# Designing an antibody Fv against Cas2

The target is the bacterial CRISPR-associated endoribonuclease Cas2.

Target sequence: MYFVVSYDISDDKRRTKIHNTLKSYGQRVQYSVFECDLTDTQYAKLRGRLSKLIKPDTDSIRFYFLCACCRGKVERIGGELPRDNTIFFV

Starting Fv, with heavy chain (HC) and light chain (LC) each numbered sequentially: VH: QVQLVESGPALVKPTQTLTLTCSFSGFSFTNYFARISWIRQPPGKALEWLALIWGSDIKSYSSSLKTRLTISKDTSKSQVVLTMTNMDPVDTATYYCARDDGVEYSIDDYLDLWGRGTLVTVSS VL: QPVLTQPPSASGTPGQRVTISCSGSSSNIGDNDISWYQQVPGTAPKLLIYGDDERPSGVPDRFSGSKSATSASLAISGLQSEDEADYYCAALMLTIIEYWVFGGGTKLTVL

In silico complex, binder last:
Amino acid sequence: MYFVVSYDISDDKRRTKIHNTLKSYGQRVQYSVFECDLTDTQYAKLRGRLSKLIKPDTDSIRFYFLCACCRGKVERIGGELPRDNTIFFV
Amino acid sequence: QVQLVESGPALVKPTQTLTLTCSFSGFSFTNYFARISWIRQPPGKALEWLALIWGSDIKSYSSSLKTRLTISKDTSKSQVVLTMTNMDPVDTATYYCARDDGVEYSIDDYLDLWGRGTLVTVSS
Amino acid sequence: QPVLTQPPSASGTPGQRVTISCSGSSSNIGDNDISWYQQVPGTAPKLLIYGDDERPSGVPDRFSGSKSATSASLAISGLQSEDEADYYCAALMLTIIEYWVFGGGTKLTVL
Repeated sequence: MYFVVSYDISDDKRRTKIHNTLKSYGQRVQYSVFECDLTDTQYAKLRGRLSKLIKPDTDSIRFYFLCACCRGKVERIGGELPRDNTIFFV
Repeated sequence: QVQLVESGPALVKPTQTLTLTCSFSGFSFTNYFARISWIRQPPGKALEWLALIWGSDIKSYSSSLKTRLTISKDTSKSQVVLTMTNMDPVDTATYYCARDDGVEYSIDDYLDLWGRGTLVTVSS
Repeated sequence: QPVLTQPPSASGTPGQRVTISCSGSSSNIGDNDISWYQQVPGTAPKLLIYGDDERPSGVPDRFSGSKSATSASLAISGLQSEDEADYYCAALMLTIIEYWVFGGGTKLTVL
């Protein structure tokens, strides 16, 4: 399954942990946005990990699943992606 | 009271299959993000992680032992079961089950609760 | 084979401060929470430090933890004879296949 995951996390430590978790599952395309291509089992594992980490009354994570036809239509405007070893301040 | 208790102790012969049961009480393993791990320690040696299982039934195994290990749970009996095939004298160790904290909205991973351990001896 | 490297032994006299190191890489230590476990001989390991530097209830404040990008440390101040034990650092690797890694352990002797 292919999806874009976007997150809005209020706490700096929790946001860093979510970022470090997502690094193993996908490619960062913006500071708080990853693109992932996972099996159902991998997605279930990621989903469970992220659900443990977020605080639902202050945080949100959104998953946008793309079918094969829509995956090729993703466009961007802008420069290169941030490096993975960059400290993330939001 | 929250606790984990390993079955045993056990004496097995080489090539036999070991089955260990971790009985848990005082917490729910369903719908929590808790994980239960099996860890062993040969006499006088370091801790070695073997396998884990999530309350959601997702499983992970030590890469060096994965062909010999099976982990499962029976939530109706509040048990986690480890099976290890083809036992050898080098597998003689104390076996622990341990809980990885399942506190919702916790950012930390740690083994907060350990069983007392059970000695498994593989005779020659 | 992922390696959290600890010195095999450490020693101190009562009242002194001792540190135990745990060395790894940015992917082992930098990206993951470190926890520390105390094992008195003949007993099960016991959680001592979690989240790099947090103490669970019942652990004296003379135990403290710290972490850098590639290394973690357990510090014991005011060393006491009952602190003689084995100490293990550990981390849960947050890869797709999650697994625990333990350090090799450090035997602390109180002289």

Every structure here is predicted, and every verdict on binding is computed from those models rather than measured.

## 1. LC positions 33 and 98

Would passing over D to G at LC position 33 plus E to M at LC position 98 mean missing a better binder? No, predicted binding falls below that of the starting design.

Both substitutions remove a negative charge. Neither Fv can be placed reliably on the target, so no contact explains the decline, and neither substitution can be singled out.

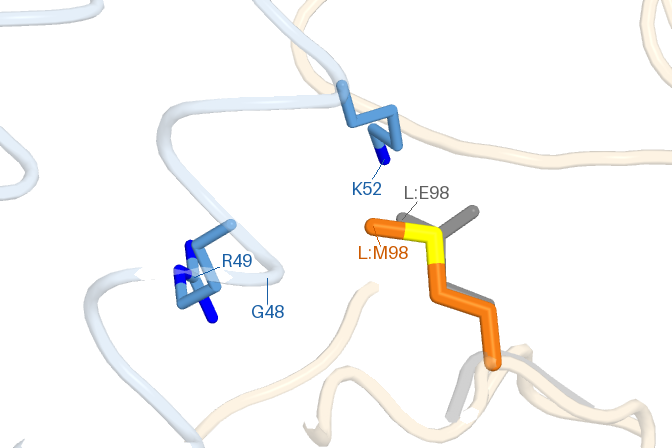
E to M at LC position 98 near target G48, R49 and K52, with the old binder laid onto the new pose (old side chain gray, new one orange, target residues blue). Only one of the repeated predictions is pictured each time, with dashes for its possible hydrogen bonds; the discussion ignores those that don't recur across predictions.

## 2. HC positions 105 and 108

Do Y to W at HC position 105 and D to S at HC position 108 weaken the starting Fv? No, computed binding is about the same, and neither is kept.

The starting Fv has no dependable contacts for comparison. Here, HC W105 hydrogen-bonds to the backbone of target K52 and I54 and lies against target I54, K55 and P56, while HC S108 grazes target K17 and K52. Plausible contacts alone do not guarantee a predicted gain.

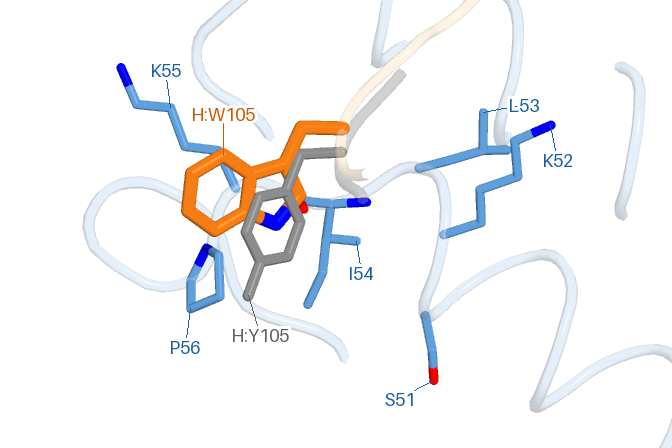
Y to W at HC position 105, with target S51 through P56.

## 3. HC position 58

Does I to L at HC position 58 give the target a stronger partner than the starting Fv? No, the prediction is an equivalent one, so isoleucine stays.

HC L58 rests against target K45, while the placement of the original isoleucine is uncertain. The two side chains share their size and hydrophobic character, which may be why the exchange matters little.

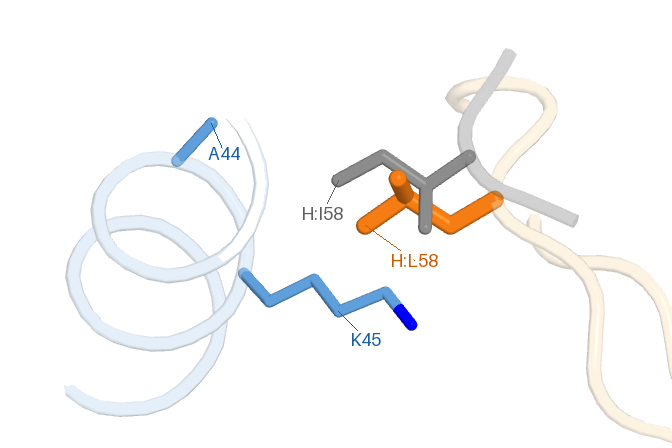
I to L at HC position 58, with target A44 and K45.

## 4. HC position 105 and LC position 92

Would leaving out Y to R at HC position 105 plus L to F at LC position 92 cost us a better binder? No, the pair is expected to bind much like the starting Fv, which remains the best design so far.

One substitution adds a positive charge to CDR-H3 and the other an aromatic ring to CDR-L3. The binding geometry is unresolved before and after, so contacts offer no explanation.

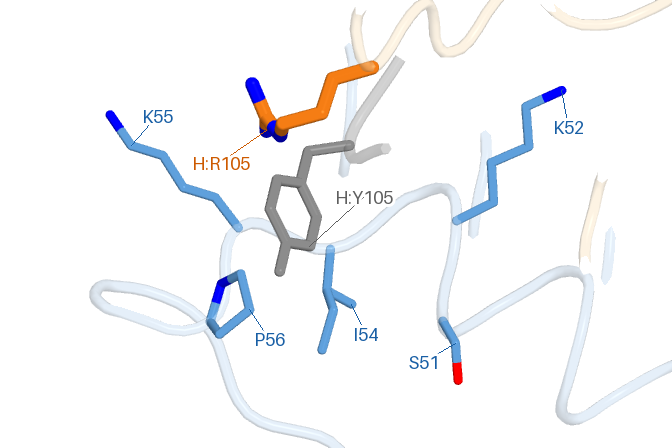
Y to R at HC position 105, with target S51, K52, I54, K55 and P56.

## 5. LC position 95

Does T to H at LC position 95 make the starting Fv a weaker binder? Yes, it is predicted to be weaker, and threonine stays.

A small hydroxyl-bearing side chain in CDR-L3 gives way to a larger ring. The extra bulk might fit poorly, but neither model is certain enough to show this.

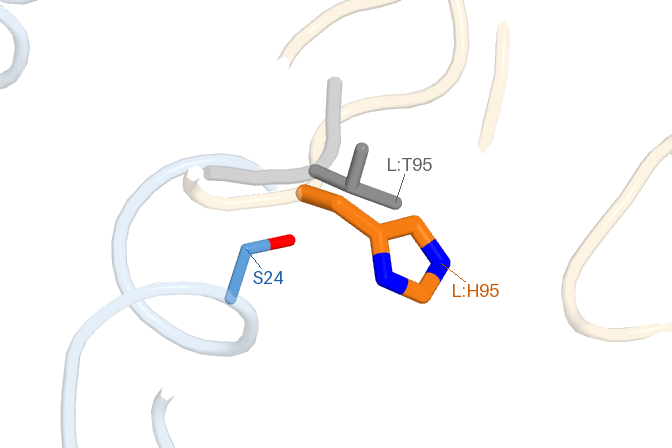
T to H at LC position 95, with target S24.

## 6. HC position 109 and LC position 95

Do D to E at HC position 109 and T to I at LC position 95 produce a stronger partner than the best design so far? No, the computed partner is weaker, and both are discarded.

Again there is no trustworthy placement to interpret. Both replacements of LC T95 appear in poorer designs, hinting that threonine suits the position, although the longer acid at HC position 109 could equally be responsible here.

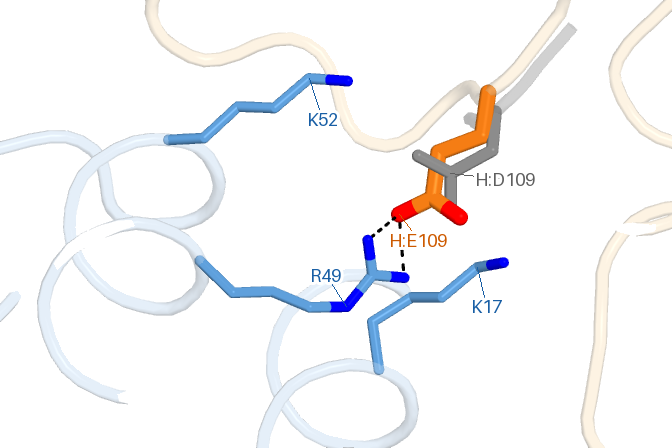
D to E at HC position 109, with target K17, R49 and K52.

## 7. HC position 60

Would dropping S to D at HC position 60 from the panel mean missing a better binder? Yes, it is predicted to bind better than the starting Fv and becomes the best design so far.

With serine, the Fv has no settled position on the target. With aspartate, CDR-H2 forms a salt bridge to target K45. This is the only substitution, so it earns the credit, probably because pairing with the lysine helps anchor the Fv.

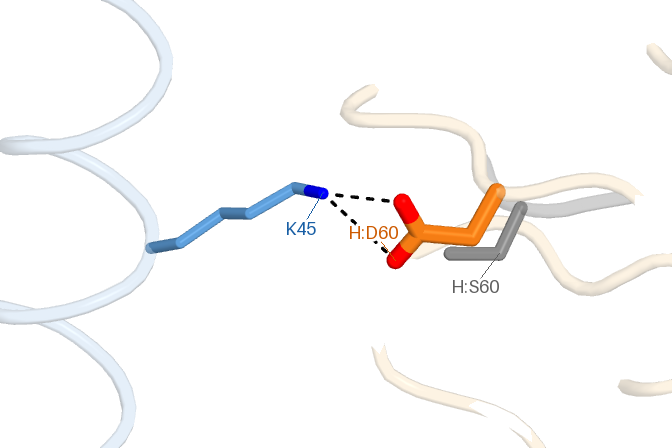
S to D at HC position 60, with target K45.

## 8. HC position 103

Does V to G at HC position 103 weaken the design carrying HC D60? No, modelled binding is essentially unchanged, and valine is retained.

HC V103 only brushes target K52, and glycine makes no consistent contact. HC Y105 also stops resting against target K55. Apparently neither contact contributes much.

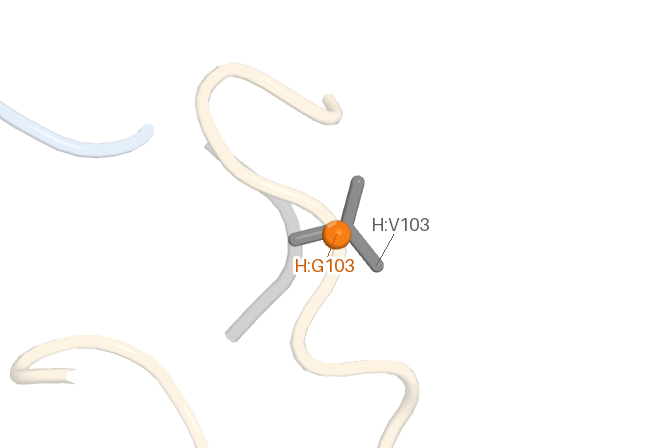
V to G at HC position 103, with no target residue near enough to draw.

## 9. LC position 94

Does L to H at LC position 94 give the target a stronger partner than the best design so far? No, a weaker one is predicted, so leucine stays.

LC L94 lies against target K17 and R49, and its backbone hydrogen-bonds to target S24. Histidine keeps that bond and the contact with target R49, even adding a hydrogen bond to it, but loses target K17.

Elsewhere, the salt bridges from HC D109 to target K17 and from LC E98 to target R49 disappear, as does the backbone bond between HC Y105 and target K52. These losses probably outweigh the new bond.

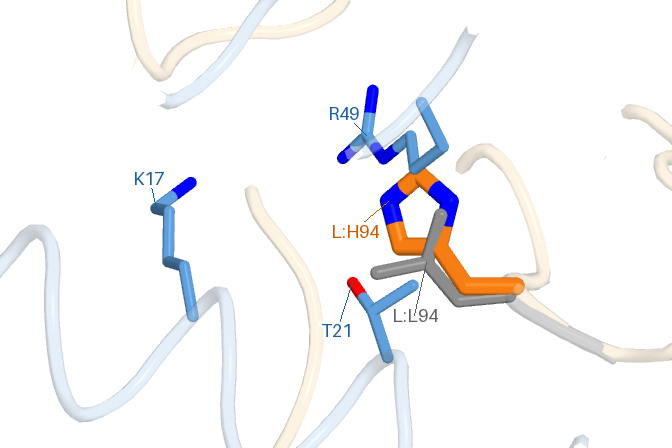
L to H at LC position 94, with target K17, T21 and R49.

## 10. HC positions 104 and 106

Would skipping E to I at HC position 104 plus S to Y at HC position 106 mean overlooking a better binder? No, computed binding roughly matches the best design so far, and neither is carried forward.

HC E104 skims target K52, and isoleucine stays similarly marginal beside target S51 and K52. HC position 106 bonds to target K52 through its backbone with either side chain, which may explain its tolerance. The backbone bond from HC D108 to that lysine is lost without evident cost.

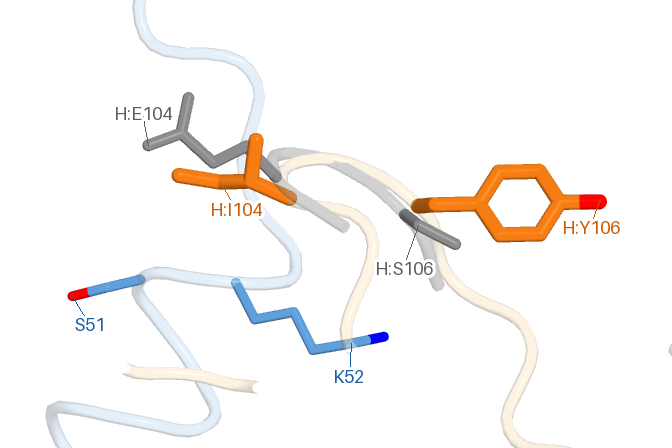
S to Y at HC position 106 and E to I at HC position 104, with target S51 and K52.

## 11. HC positions 60 and 103

Do D to N at HC position 60 and V to S at HC position 103 weaken the best design so far? Yes, predicted binding declines, and both are rejected.

Asparagine resembles aspartate but lacks its charge, and the salt bridge to target K45 fades to a glancing contact. LC I96 loses target Q42 and K45 while gaining target S24. HC D108 trades its backbone bond to target K52 for a salt bridge to target K13.

HC S103 loses valine's faint contact with target K52. Since glycine did that harmlessly in design 8, the missing charge at HC position 60 is the likelier cause.

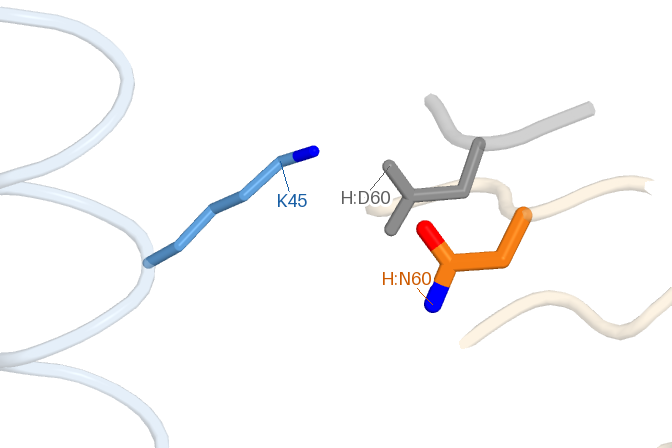
D to N at HC position 60, with target K45.

## 12. LC position 97

Does I to T at LC position 97 make a stronger partner than the best design so far? No, the two are modelled as equivalent, and isoleucine stays.

Both side chains only just reach target K45. With so little contact, becoming smaller and more polar seems to make little difference.

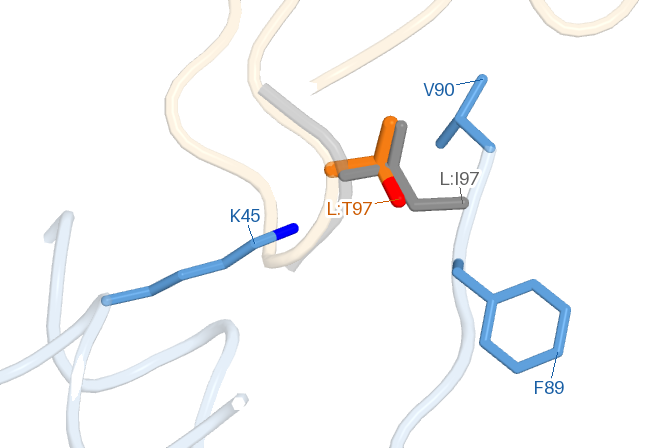
I to T at LC position 97, with target K45, F89 and V90.

## 13. HC position 104 and LC position 94

Would setting aside E to Q at HC position 104 plus L to I at LC position 94 mean missing a better binder? Yes, predicted binding improves, and both join HC D60 in the best design so far.

Isoleucine at LC position 94 keeps the contact with target R49 and the backbone bond to target S24, but leans on target T21 instead of K17. Neighbouring LC T95 gains a backbone hydrogen bond to target Y25. HC Q104 lightly touches target S51 and K52, remaining peripheral like the glutamate.

The branched isoleucine may seat CDR-L3 better against the target helix, though the effects of the two substitutions are not separated.

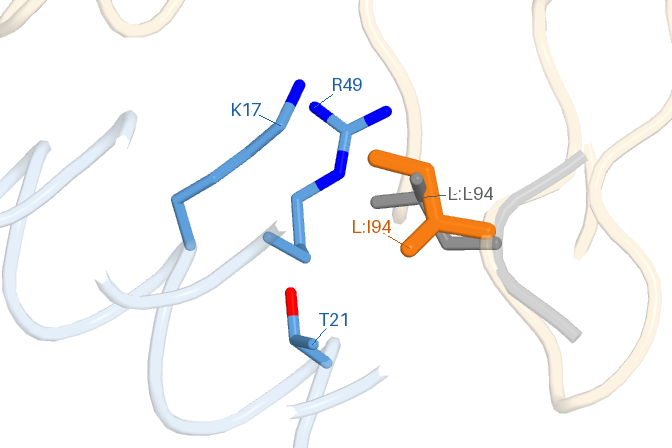
L to I at LC position 94, with target K17, T21 and R49.

## 14. HC position 105 and LC position 31

Do Y to W at HC position 105 and D to L at LC position 31 weaken the best design so far? No, expected binding is about level, and neither is adopted.

Tryptophan preserves tyrosine's backbone bond to target K52 and its contacts with target I54, K55 and P56, adding a hydrogen bond to the backbone of target I54. HC I107 also meets target K17. LC L31 still touches target N20, but loses aspartate's hydrogen bond there and its salt bridge to target K23. The gains and losses may cancel.

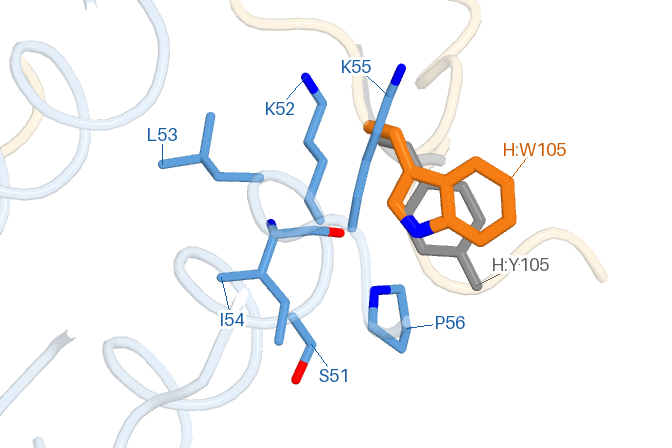
Y to W at HC position 105, with target S51 through P56.

## 15. HC position 105

Does Y to R at HC position 105 alone give the target a stronger partner than the best design so far? No, an equivalent one is computed, so it is not kept.

Arginine holds none of tyrosine's contacts. The links from HC S106 to target K52, HC I107 to target R14 and HC D109 to target K17 also go. In possible compensation, HC D101 and D108 form salt bridges to target K52 and K13 respectively, and HC I107 meets target K17. The aromatic ring appears dispensable.

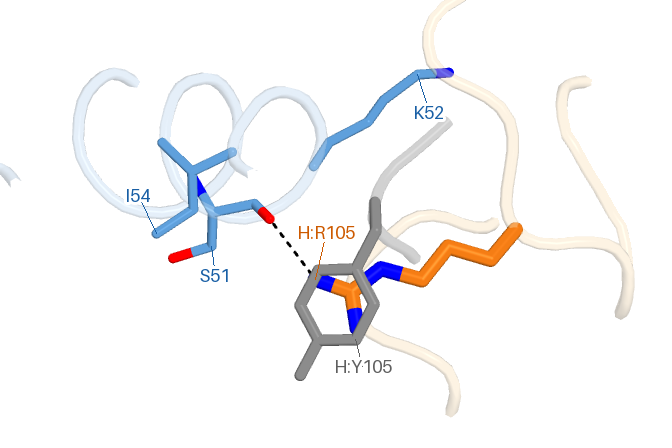
Y to R at HC position 105, with the old binder laid onto the new pose beside target S51, K52 and I54.

## 16. HC positions 35 and 105

Would omitting R to I at HC position 35 plus Y to G at HC position 105 mean missing a better binder? Yes, the pair is predicted to bind far better than the best design so far, and both are carried forward.

HC R35 holds a positive charge close to target R49 and K52, which are also positive. Neutral isoleucine merely grazes them. HC D100 now forms a salt bridge with target K52, and HC W54 settles against the same lysine.

Glycine gives up tyrosine's side-chain contacts but bonds backbone to backbone with target I54 as well as K52. HC Q104 gains a hydrogen bond to the backbone of target S51. Meanwhile, HC S106 loses its bond to target K52, and HC I107 loses its bond to target K17 and its contact with target L53.

Relief of charge repulsion and a more flexible CDR-H3 are both plausible causes, but neither substitution is tested alone.

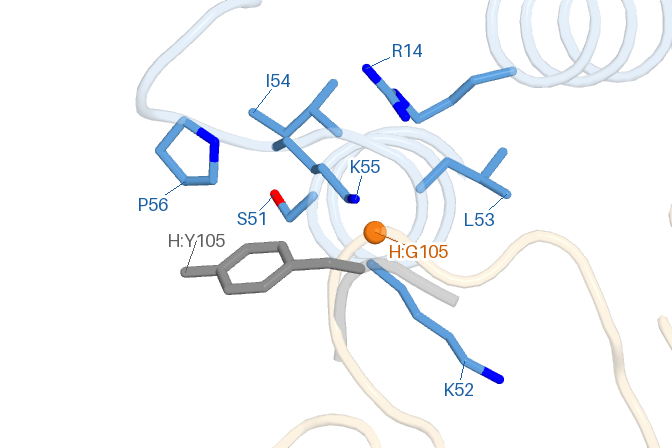
Y to G at HC position 105, with target R14 and S51 through P56.

## 17. LC position 28

Does N to I at LC position 28 make the best design so far a weaker binder? No, predicted binding holds about steady, and asparagine stays.

Neither residue at this CDR-L1 position engages the target consistently, which probably explains the indifference.

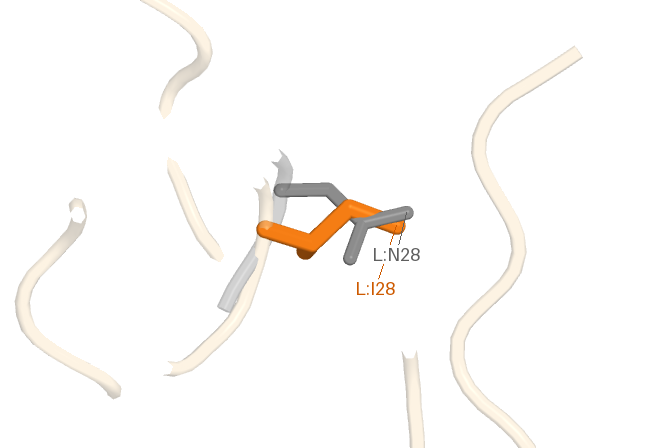
N to I at LC position 28, with no target residue near enough to draw.

## What the predictions favor

Design 16 is the best overall, with a confidently modelled interface and far better predicted binding than the start. It carries the new residues HC I35, D60, Q104 and G105, and LC I94.

Final sequence: VH: QVQLVESGPALVKPTQTLTLTCSFSGFSFTNYFAIISWIRQPPGKALEWLALIWGSDIKDYSSSLKTRLTISKDTSKSQVVLTMTNMDPVDTATYYCARDDGVQGSIDDYLDLWGRGTLVTVSS VL: QPVLTQPPSASGTPGQRVTISCSGSSSNIGDNDISWYQQVPGTAPKLLIYGDDERPSGVPDRFSGSKSATSASLAISGLQSEDEADYYCAALMITIIEYWVFGGGTKLTVL

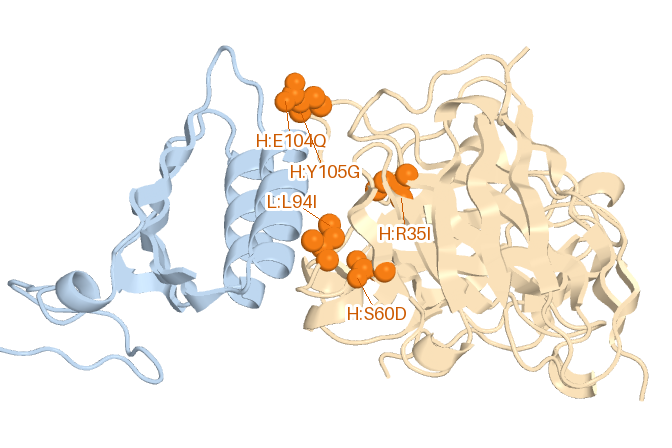
The whole final complex, with the target pale blue, the binder pale orange and the side chains that differ from the start as orange spheres.

This largely helical face of Cas2 is rich in lysine and arginine, and the predictions favor well-placed acids. HC D60 pairs with target K45, HC D100 with target K52, HC D109 with target R49 and K52, and LC E98 with target R49. Of these, only HC D60 has its benefit isolated by a single substitution.

Around those charges, the models favor aromatic and branched hydrophobic side chains. HC F33 and W54 flank target K52, HC I58 meets target K45, and HC I107 covers target K13 and R14. LC I94 sits against target T21 and R49, and LC I96 against target Y25 and Q42. Hydrogen bonds involving backbone atoms complete the interface at HC Q104, HC G105 and LC T95, and HC position 105 needs no large side chain.

The predictions argue against histidine at LC positions 94 and 95. With less certainty, because the substitutions come in pairs, they also discourage removing the acids at HC position 60 and LC position 98, or keeping a positive charge at HC position 35 beside target R49 and K52.